Q: A glutamate on one helix faces the heavy chain of an antibody Fv. The target is a HemN C-terminal domain-containing protein from Pseudoalteromonas, possibly a single domain of it.

Target: MERLQNMYSIMLLSKLKASFPESCDINHHTFSLPYVDQQLLEDVVTNHLNEGLIQVDGRDQYSLTTKAIALFGEDE

Starting Fv: VH: QVQLVQSGAEVKKPGSSVKVSCKASGYSFIYFNLNWVRQAPGQGLEWMGRILATLGDTDYNGKFKGRVTITADKSTSTAYMELSSLRSEDTAVYYCARRSLVSLGIDYWGQGTLVTVSS VL: DIVMTQTPLSLPVTPGEPASISCRSSKSVDGSDDYNSLYWYLQKPGQSPQLLIYQVSFRASGVPDRFSGSGSGTDFTLKISRVEAEDVGVYYCAQRDENISTFGGGTKVEIK

Predicted structure:
Amino acid sequence: MERLQNMYSIMLLSKLKASFPESCDINHHTFSLPYVDQQLLEDVVTNHLNEGLIQVDGRDQYSLTTKAIALFGEDE
Amino acid sequence: QVQLVQSGAEVKKPGSSVKVSCKASGYSFIYFNLNWVRQAPGQGLEWMGRILATLGDTDYNGKFKGRVTITADKSTSTAYMELSSLRSEDTAVYYCARRSLVSLGIDYWGQGTLVTVSS
Amino acid sequence: DIVMTQTPLSLPVTPGEPASISCRSSKSVDGSDDYNSLYWYLQKPGQSPQLLIYQVSFRASGVPDRFSGSGSGTDFTLKISRVEAEDVGVYYCAQRDENISTFGGGTKVEIK
Repeated sequence: MERLQNMYSIMLLSKLKASFPESCDINHHTFSLPYVDQQLLEDVVTNHLNEGLIQVDGRDQYSLTTKAIALFGEDE
Repeated sequence: QVQLVQSGAEVKKPGSSVKVSCKASGYSFIYFNLNWVRQAPGQGLEWMGRILATLGDTDYNGKFKGRVTITADKSTSTAYMELSSLRSEDTAVYYCARRSLVSLGIDYWGQGTLVTVSS
Repeated sequence: DIVMTQTPLSLPVTPGEPASISCRSSKSVDGSDDYNSLYWYLQKPGQSPQLLIYQVSFRASGVPDRFSGSGSGTDFTLKISRVEAEDVGVYYCAQRDENISTFGGGTKVEIK
């Protein structure tokens, strides 16, 4: 559902913003949840990858792009 | 639905090369690590290597001593594995398989491609 | 190089009874959740492998709760609380160490 999709998006981007410039995993441990809807989370991650807001490396680790930092602000 | 469809079975002579294709559909191919795993008759699974198409970077099992080359075509969502200098010991079923973003396990596997190396 | 050792190599079982498969790794699985963990796969006769257990103890989507994984360090166990006929096949443990996956030799489970 749209609300769960939005929750995953907010949690993902907030976690990556807090971790910036370092990369991190995107699993249920990352969000402090016992379980996640894996397909829905995969869809949210894919959407943000396509938007160029996040990036993935060969170790399946994720980080914010410079585009996202420019859009979301730069201070912590 | 996620699908990985591989090219058909091949019979090869020792010393030649084989190139197996793996067409992905149902997911955003370029963002998922795509792995190659082989299984000799009656034997276990052996990891060969991986590619992440969005970066083009690869890792290989050193046991193949550079005989394996893994590539991807982003426009067709297709990965390729080429094994050169074939030996009879390379007779196996070759699988392509993707790594999940969440579980980090290999969650979807192709149907396998039998490559037979005989004189 | 990582070496994964599974025991037993063959496991004949009676339907309805429990089964247990051991996996030992030459490299410790770090207790952190990042780059090194242990997985179980099932290959049913004539099929491609399928993911069964990820990150030691979590069941993949659609996997019945009669399957459970446990362990730490170098020693891991897959248990089937009540074996069913559909559980026959070869079970593989695997260690993911960053980008690299290493499989165990397999344990063939079959009905006696």

How should I read the trials?

A: Every structure and outcome here is computed, not measured. Each trial is compared with the template, the best design so far. Numbering is sequential along each chain. Binder residues carry VH or VL, and the rest, including that glutamate, Glu42, are the target's.

Q: How does VL D34G alter recognition of the target?

A: Predicted recognition is essentially unchanged, so the template stays. In CDR-L1, VL Asp34 only grazes Asp25 and Gln61, and glycine makes no lasting contact. There seems little to lose.

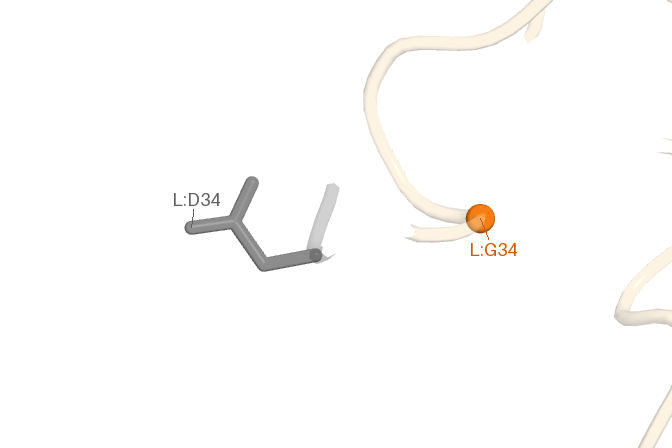
VL D34G, with the old binder overlaid on the new pose, the old side chain gray, the new residue orange and no target residue (blue in these close-ups) near enough to draw. Only one of the repeated predictions is pictured each time, with dashes for its possible hydrogen bonds; only those that persist from model to model count as bonds in the text.

Q: Is VH N33F likely to gain or lose affinity?

A: It is predicted to lose heavily. In CDR-H1, VH Asn33 hydrogen-bonds to Asp60 and the Gly58 backbone. Phenylalanine rests against both but cannot supply those bonds, which probably matter on this polar loop.

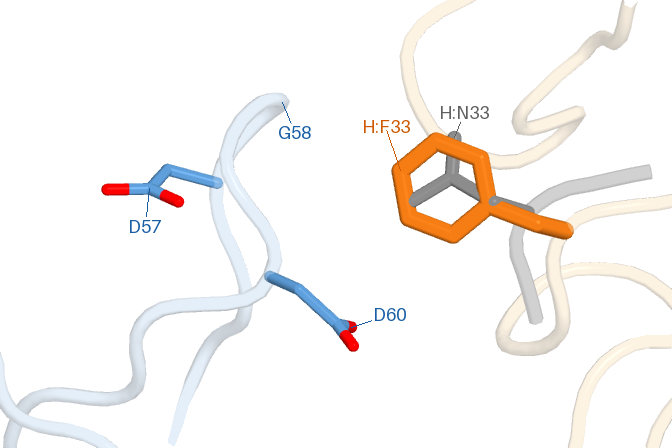
VH N33F beside target Asp57, Gly58 and Asp60.

Q: Quick check on VH L101Y + VH L104V + VL Y35N: gain, loss, or wash?

A: A predicted wash, so none is kept. In CDR-H3, VH Tyr101 retains leucine's packing on Glu42 and Val45, reaches Tyr62, and hydrogen-bonds to Thr46 and the Glu42 backbone. The shorter VH Val104 lets go of Asp60, while VL Asn35 trades packing on Gln61 for a hydrogen bond. Gains and losses may cancel.

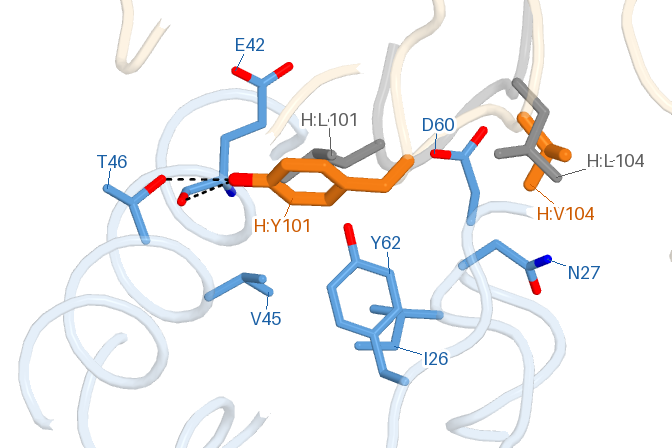
VH L101Y + VH L104V with target Glu42, Val45, Thr46, Asp60 and Tyr62.

Q: What does VL F58N do to recognition?

A: Predicted recognition improves, and this becomes the template. In CDR-L2, VL Phe58 lies against His28 and His29, whereas asparagine holds no steady contact. The benefit may be indirect: VH Tyr31 now reaches Val56, the VH Ser103 backbone bonds to Gln38, and VL Asp34 meets Asn27, although VL Tyr54 loses its bond to Gln38.

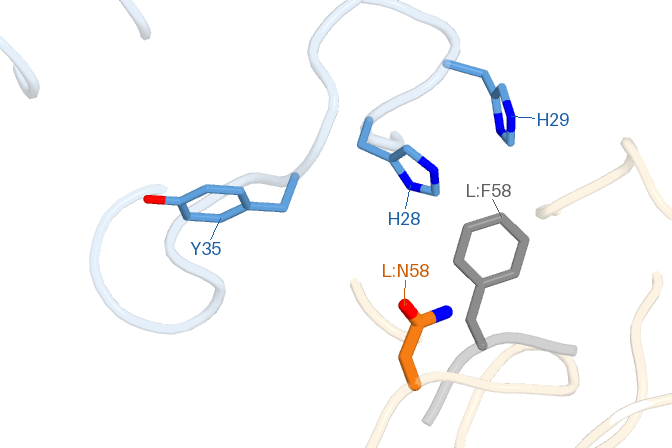
VL F58N near the target's His28, His29 and Tyr35.

Q: Should VH L101H gain or lose affinity?

A: A large loss is predicted. Histidine keeps leucine's contacts with Glu42 and Val45, adds Tyr62, and bonds to Glu42 through its backbone, so the local contacts don't explain it. The cost may lie next door, where VH Val102 and VH Ser103 lose their hold on Gln38.

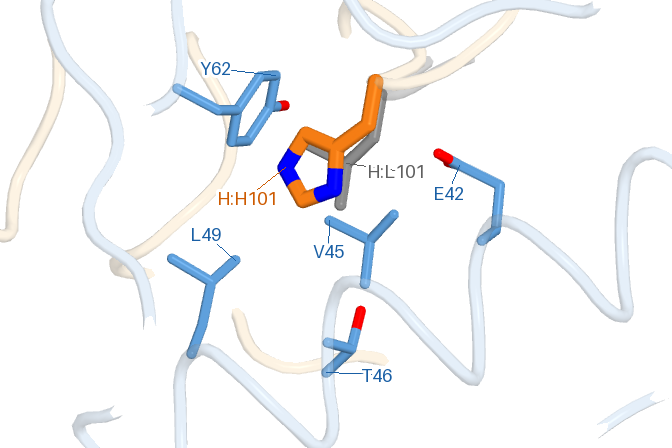
VH L101H among target Glu42, Val45, Thr46, Leu49 and Tyr62.

Q: VL Y35S: gain, loss, or wash?

A: A predicted loss. In this template, VL Tyr35 lies across Asp25, Arg59 and Gln61 and bonds to the Arg59 backbone. Serine only brushes Asp25, and VL Asp34 ends up near that like charge. Serine is probably too short, given that the asparagine tried earlier still reaches Gln61.

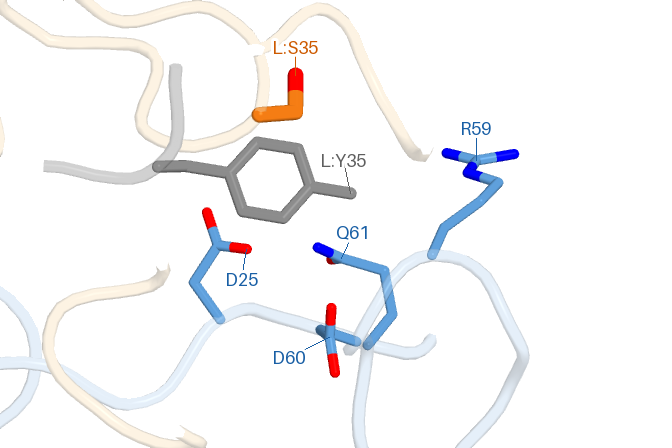
VL Y35S with target Asp25, Arg59, Asp60 and Gln61.

Q: How does VH S28T + VH L101H + VL R96A affect recognition?

A: Predicted recognition worsens sharply, with no reliable binding pose to inspect. In the template, VH Ser28 grazes Thr46 and Asn50, VH Leu101 covers Glu42 and Val45, and VL Arg96 in CDR-L3 bonds to the Arg59 backbone and pairs with Asp60. Alanine cannot form that salt bridge, but the histidine already fares badly alone, so the blame cannot be divided.

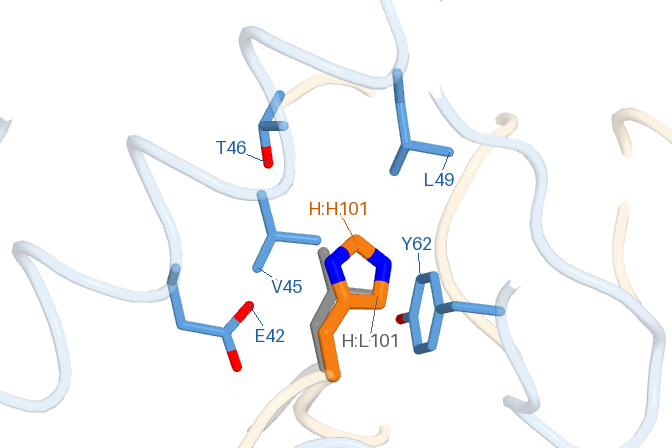
The VH L101H mutation of this trial, with target Glu42, Val45, Thr46, Leu49 and Tyr62.

Q: Assess the likely effect of VH T54R on affinity.

A: Predicted affinity falls steeply. In CDR-H2, VH Thr54 hardly meets Val56, while arginine bonds to its backbone. Across the interface, however, VL Asp34 loses its bonds to His28 and His29 and approaches the negative Asp25. That rearrangement may outweigh the new bond.

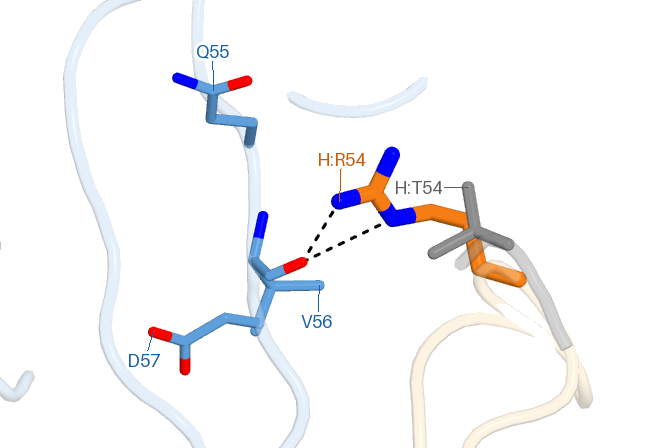
VH T54R beside target Gln55, Val56 and Asp57.

Q: Gain, loss, or wash for VH R98Y?

A: A large predicted loss, with no dependable pose. VH Arg98, at the base of CDR-H3, forms a salt bridge with Glu42 that neutral tyrosine cannot replace. The mutation might also disturb the loop's shape.

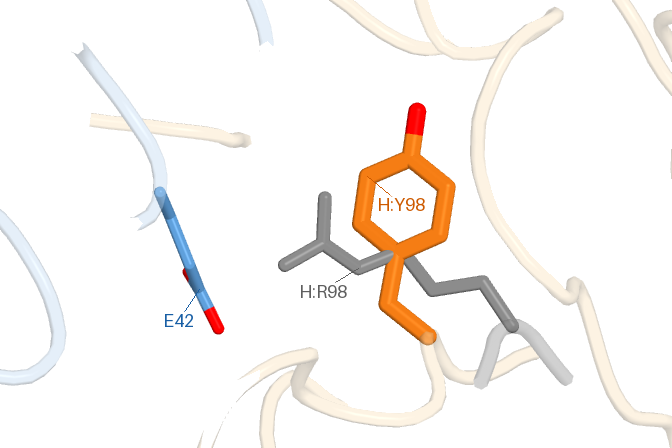
VH R98Y with target Glu42.

Q: How does recognition respond to VH R50N?

A: It is predicted to worsen greatly. VH Arg50 in CDR-H2 reaches Gly58, but asparagine falls short, and VH Leu52 comes away from Val56 and Asp57. The long side chain may help seat CDR-H2 on the target's strand.

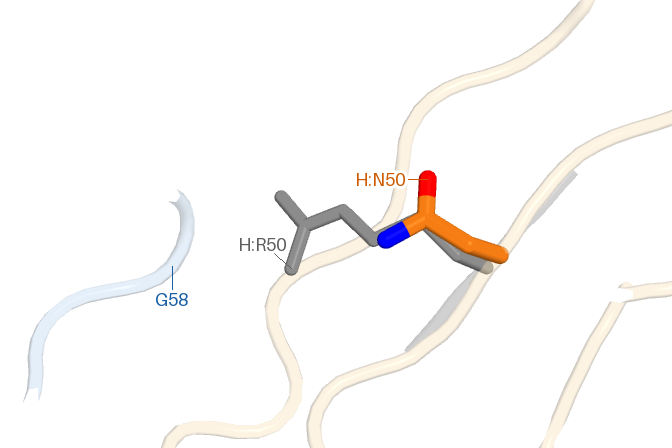
VH R50N with target Gly58.

Q: Is VH R99W + VH L101H + VL D34G likely to gain or lose affinity?

A: It is predicted to lose. VH Trp99 packs against and bonds to Asp60, which arginine only skims in this template, and VH His101 extends leucine's contacts to Leu49 and Tyr62. But VL Gly34 gives up the aspartate's current contacts with Asn27, His28 and His29, and VH Tyr31 loses its bond to the Leu49 backbone. No single mutation can be blamed.

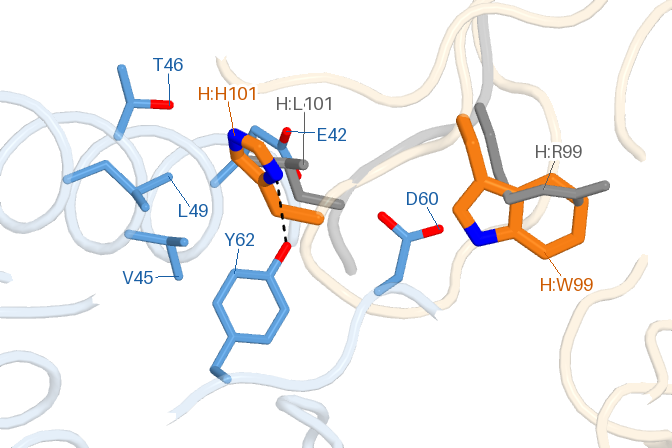
VH L101H + VH R99W with target Glu42, Val45, Leu49, Asp60 and Tyr62.

Q: Quick check on VH L101H + VH L104K + VL N58F: gain, loss, or wash?

A: A predicted gain, and all three enter the template. VH Leu104 merely lies against Asp60, whereas lysine also forms a salt bridge with Asp25 and bonds to Tyr62 and the Ile26 backbone. VH His101 adds contact with Leu49 and a bond to Tyr62, and the restored VL Phe58 covers His28 and His29 again.

A positive charge plausibly suits this acidic patch, but the credit belongs to the combination. The VH Arg98 salt bridge to Glu42 also disappears, so that bridge alone may not explain the result for VH R98Y.

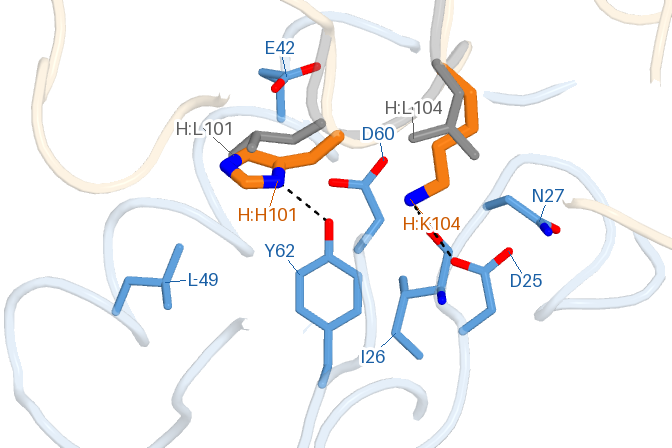
VH L101H + VH L104K with target Asp25, Ile26, Glu42, Leu49, Asp60 and Tyr62.

Q: How does VH H101D alter recognition?

A: Predicted recognition is much worse. Aspartate still bonds to Tyr62, but loses histidine's packing on Glu42, Val45 and Leu49 and puts a negative charge beside Glu42. Repulsion and poorer coverage of the helix probably both contribute.

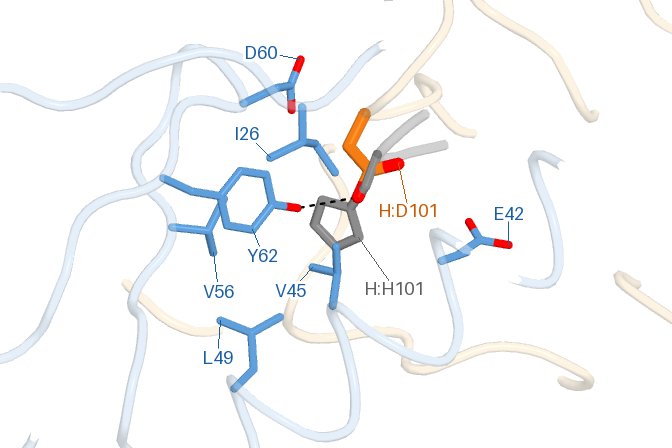
VH H101D among target Glu42, Val45, Leu49 and Tyr62.

Q: Would VH T54Y gain or lose affinity?

A: Likely neither: predicted affinity holds, and the template stays. Threonine has no stable contact here, and tyrosine only brushes Gln55 and Val56, while VH Leu52 loses Val56. Since a large ring is tolerated, bulk alone seems unlikely to explain the arginine result.

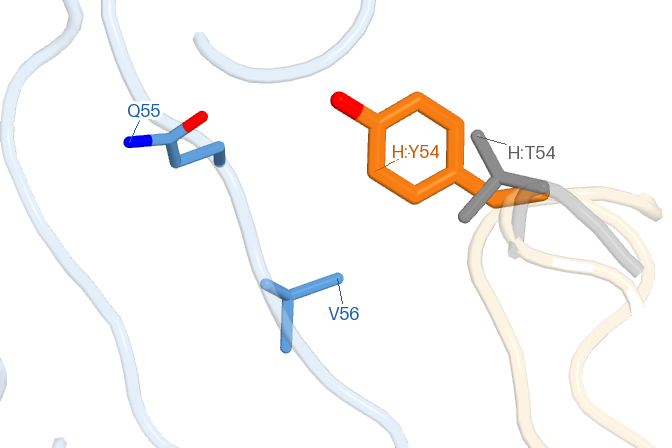
VH T54Y beside target Gln55 and Val56.

Q: VH S100G: gain, loss, or wash?

A: A predicted gain, and it joins the template. VH Ser100 hydrogen-bonds to Glu42, whereas glycine just grazes Asp60. Glycine's flexibility may let CDR-H3 settle differently: VH Val102 gains Ile26, and VH Lys104 now pairs with Glu42. VH Asn33 also switches its backbone partner from Gly58 to Asp57.

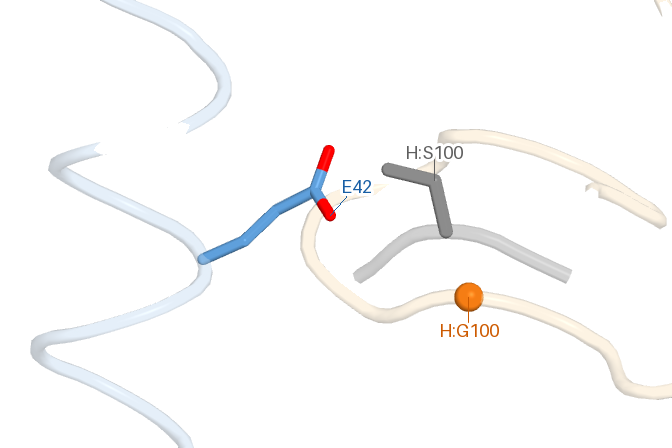
VH S100G with target Glu42.

Q: What happens to recognition with VH Y31L + VH V102D + VL Y54P?

A: It is predicted to worsen severely, and the pose shifts. VH Tyr31 covers Leu49 and Asn50, but leucine sits at Glu42 and Val45 instead. VH Val102 nestles among Ile26, Asn27, Gln38, Leu41 and Glu42, whereas aspartate only skims Asn27, His28 and His29. Proline removes the contact of framework VL Tyr54 with Gln38. A charge probably suits valine's partly hydrophobic niche poorly, though this trial cannot isolate that.

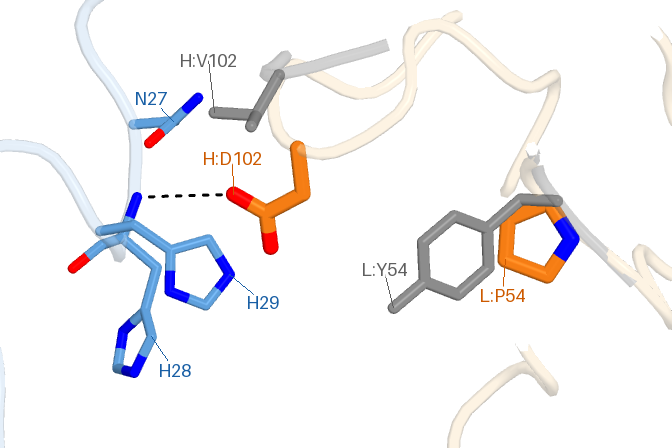
VH V102D + VL Y54P near target Asn27, His28 and His29, with the old binder overlaid on the new pose.

Q: Assess whether VH K104D is likely to gain or lose affinity.

A: A large loss is predicted. VH Lys104 packs against Gln38 and forms a salt bridge with Glu42. Aspartate loses both and lies near Asp25 and Asp60, so attraction probably turns into repulsion.

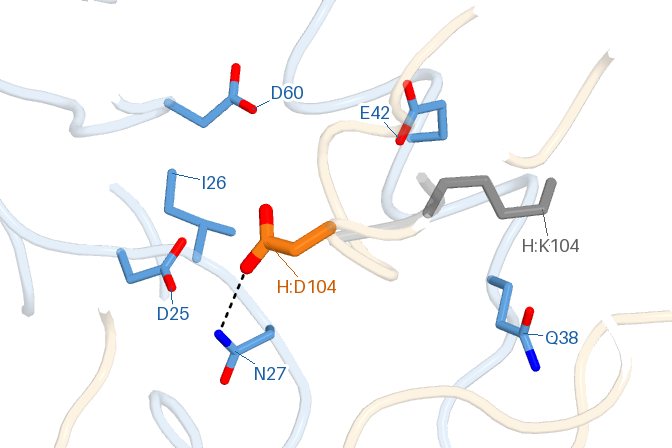
VH K104D with target Asp25, Gln38, Glu42 and Asp60.

Q: Which design comes out best overall?

A: The one carrying VH S100G + VH L101H + VH L104K, with VL Phe58 back as it began. It is predicted to bind far better than the starting Fv, and its interface is modelled with confidence.

Final Fv: VH: QVQLVQSGAEVKKPGSSVKVSCKASGYSFIYFNLNWVRQAPGQGLEWMGRILATLGDTDYNGKFKGRVTITADKSTSTAYMELSSLRSEDTAVYYCARRGHVSKGIDYWGQGTLVTVSS VL: DIVMTQTPLSLPVTPGEPASISCRSSKSVDGSDDYNSLYWYLQKPGQSPQLLIYQVSFRASGVPDRFSGSGSGTDFTLKISRVEAEDVGVYYCAQRDENISTFGGGTKVEIK

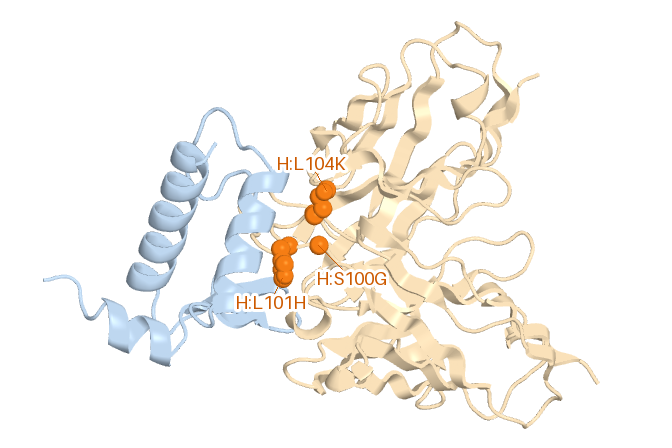
The whole final complex, with the target pale blue, the binder pale orange and the side chains that differ from the start as orange spheres.

Q: What does this target want from a binder?

A: The predictions favor a CDR-H3 that matches an acidic surface with hydrophobic patches. That means flexible glycine at VH 100, hydrophobic valine at VH 102 by Ile26 and Leu41, and positive lysine at VH 104 within reach of Glu42 or Asp25. VH 101 suits an uncharged side chain covering Val45, with histidine favored only alongside VH Lys104 and VL Phe58.

Around that loop, they favor keeping polar VH Asn33, VH Arg99 and VL Arg96 at Asp60, long VH Arg50 at Gly58, and VH Arg98 at the base of CDR-H3. Aromatic VH Tyr31 covers Leu49 and Asn50, and VL Tyr35 reaches Gln61.

They disfavor aspartate at VH 101 or VH 104, and possibly at VH 102, along with phenylalanine at VH 33, arginine at VH 54 and serine at VL 35. An added contact counts for little if the rest of the interface loosens to make it.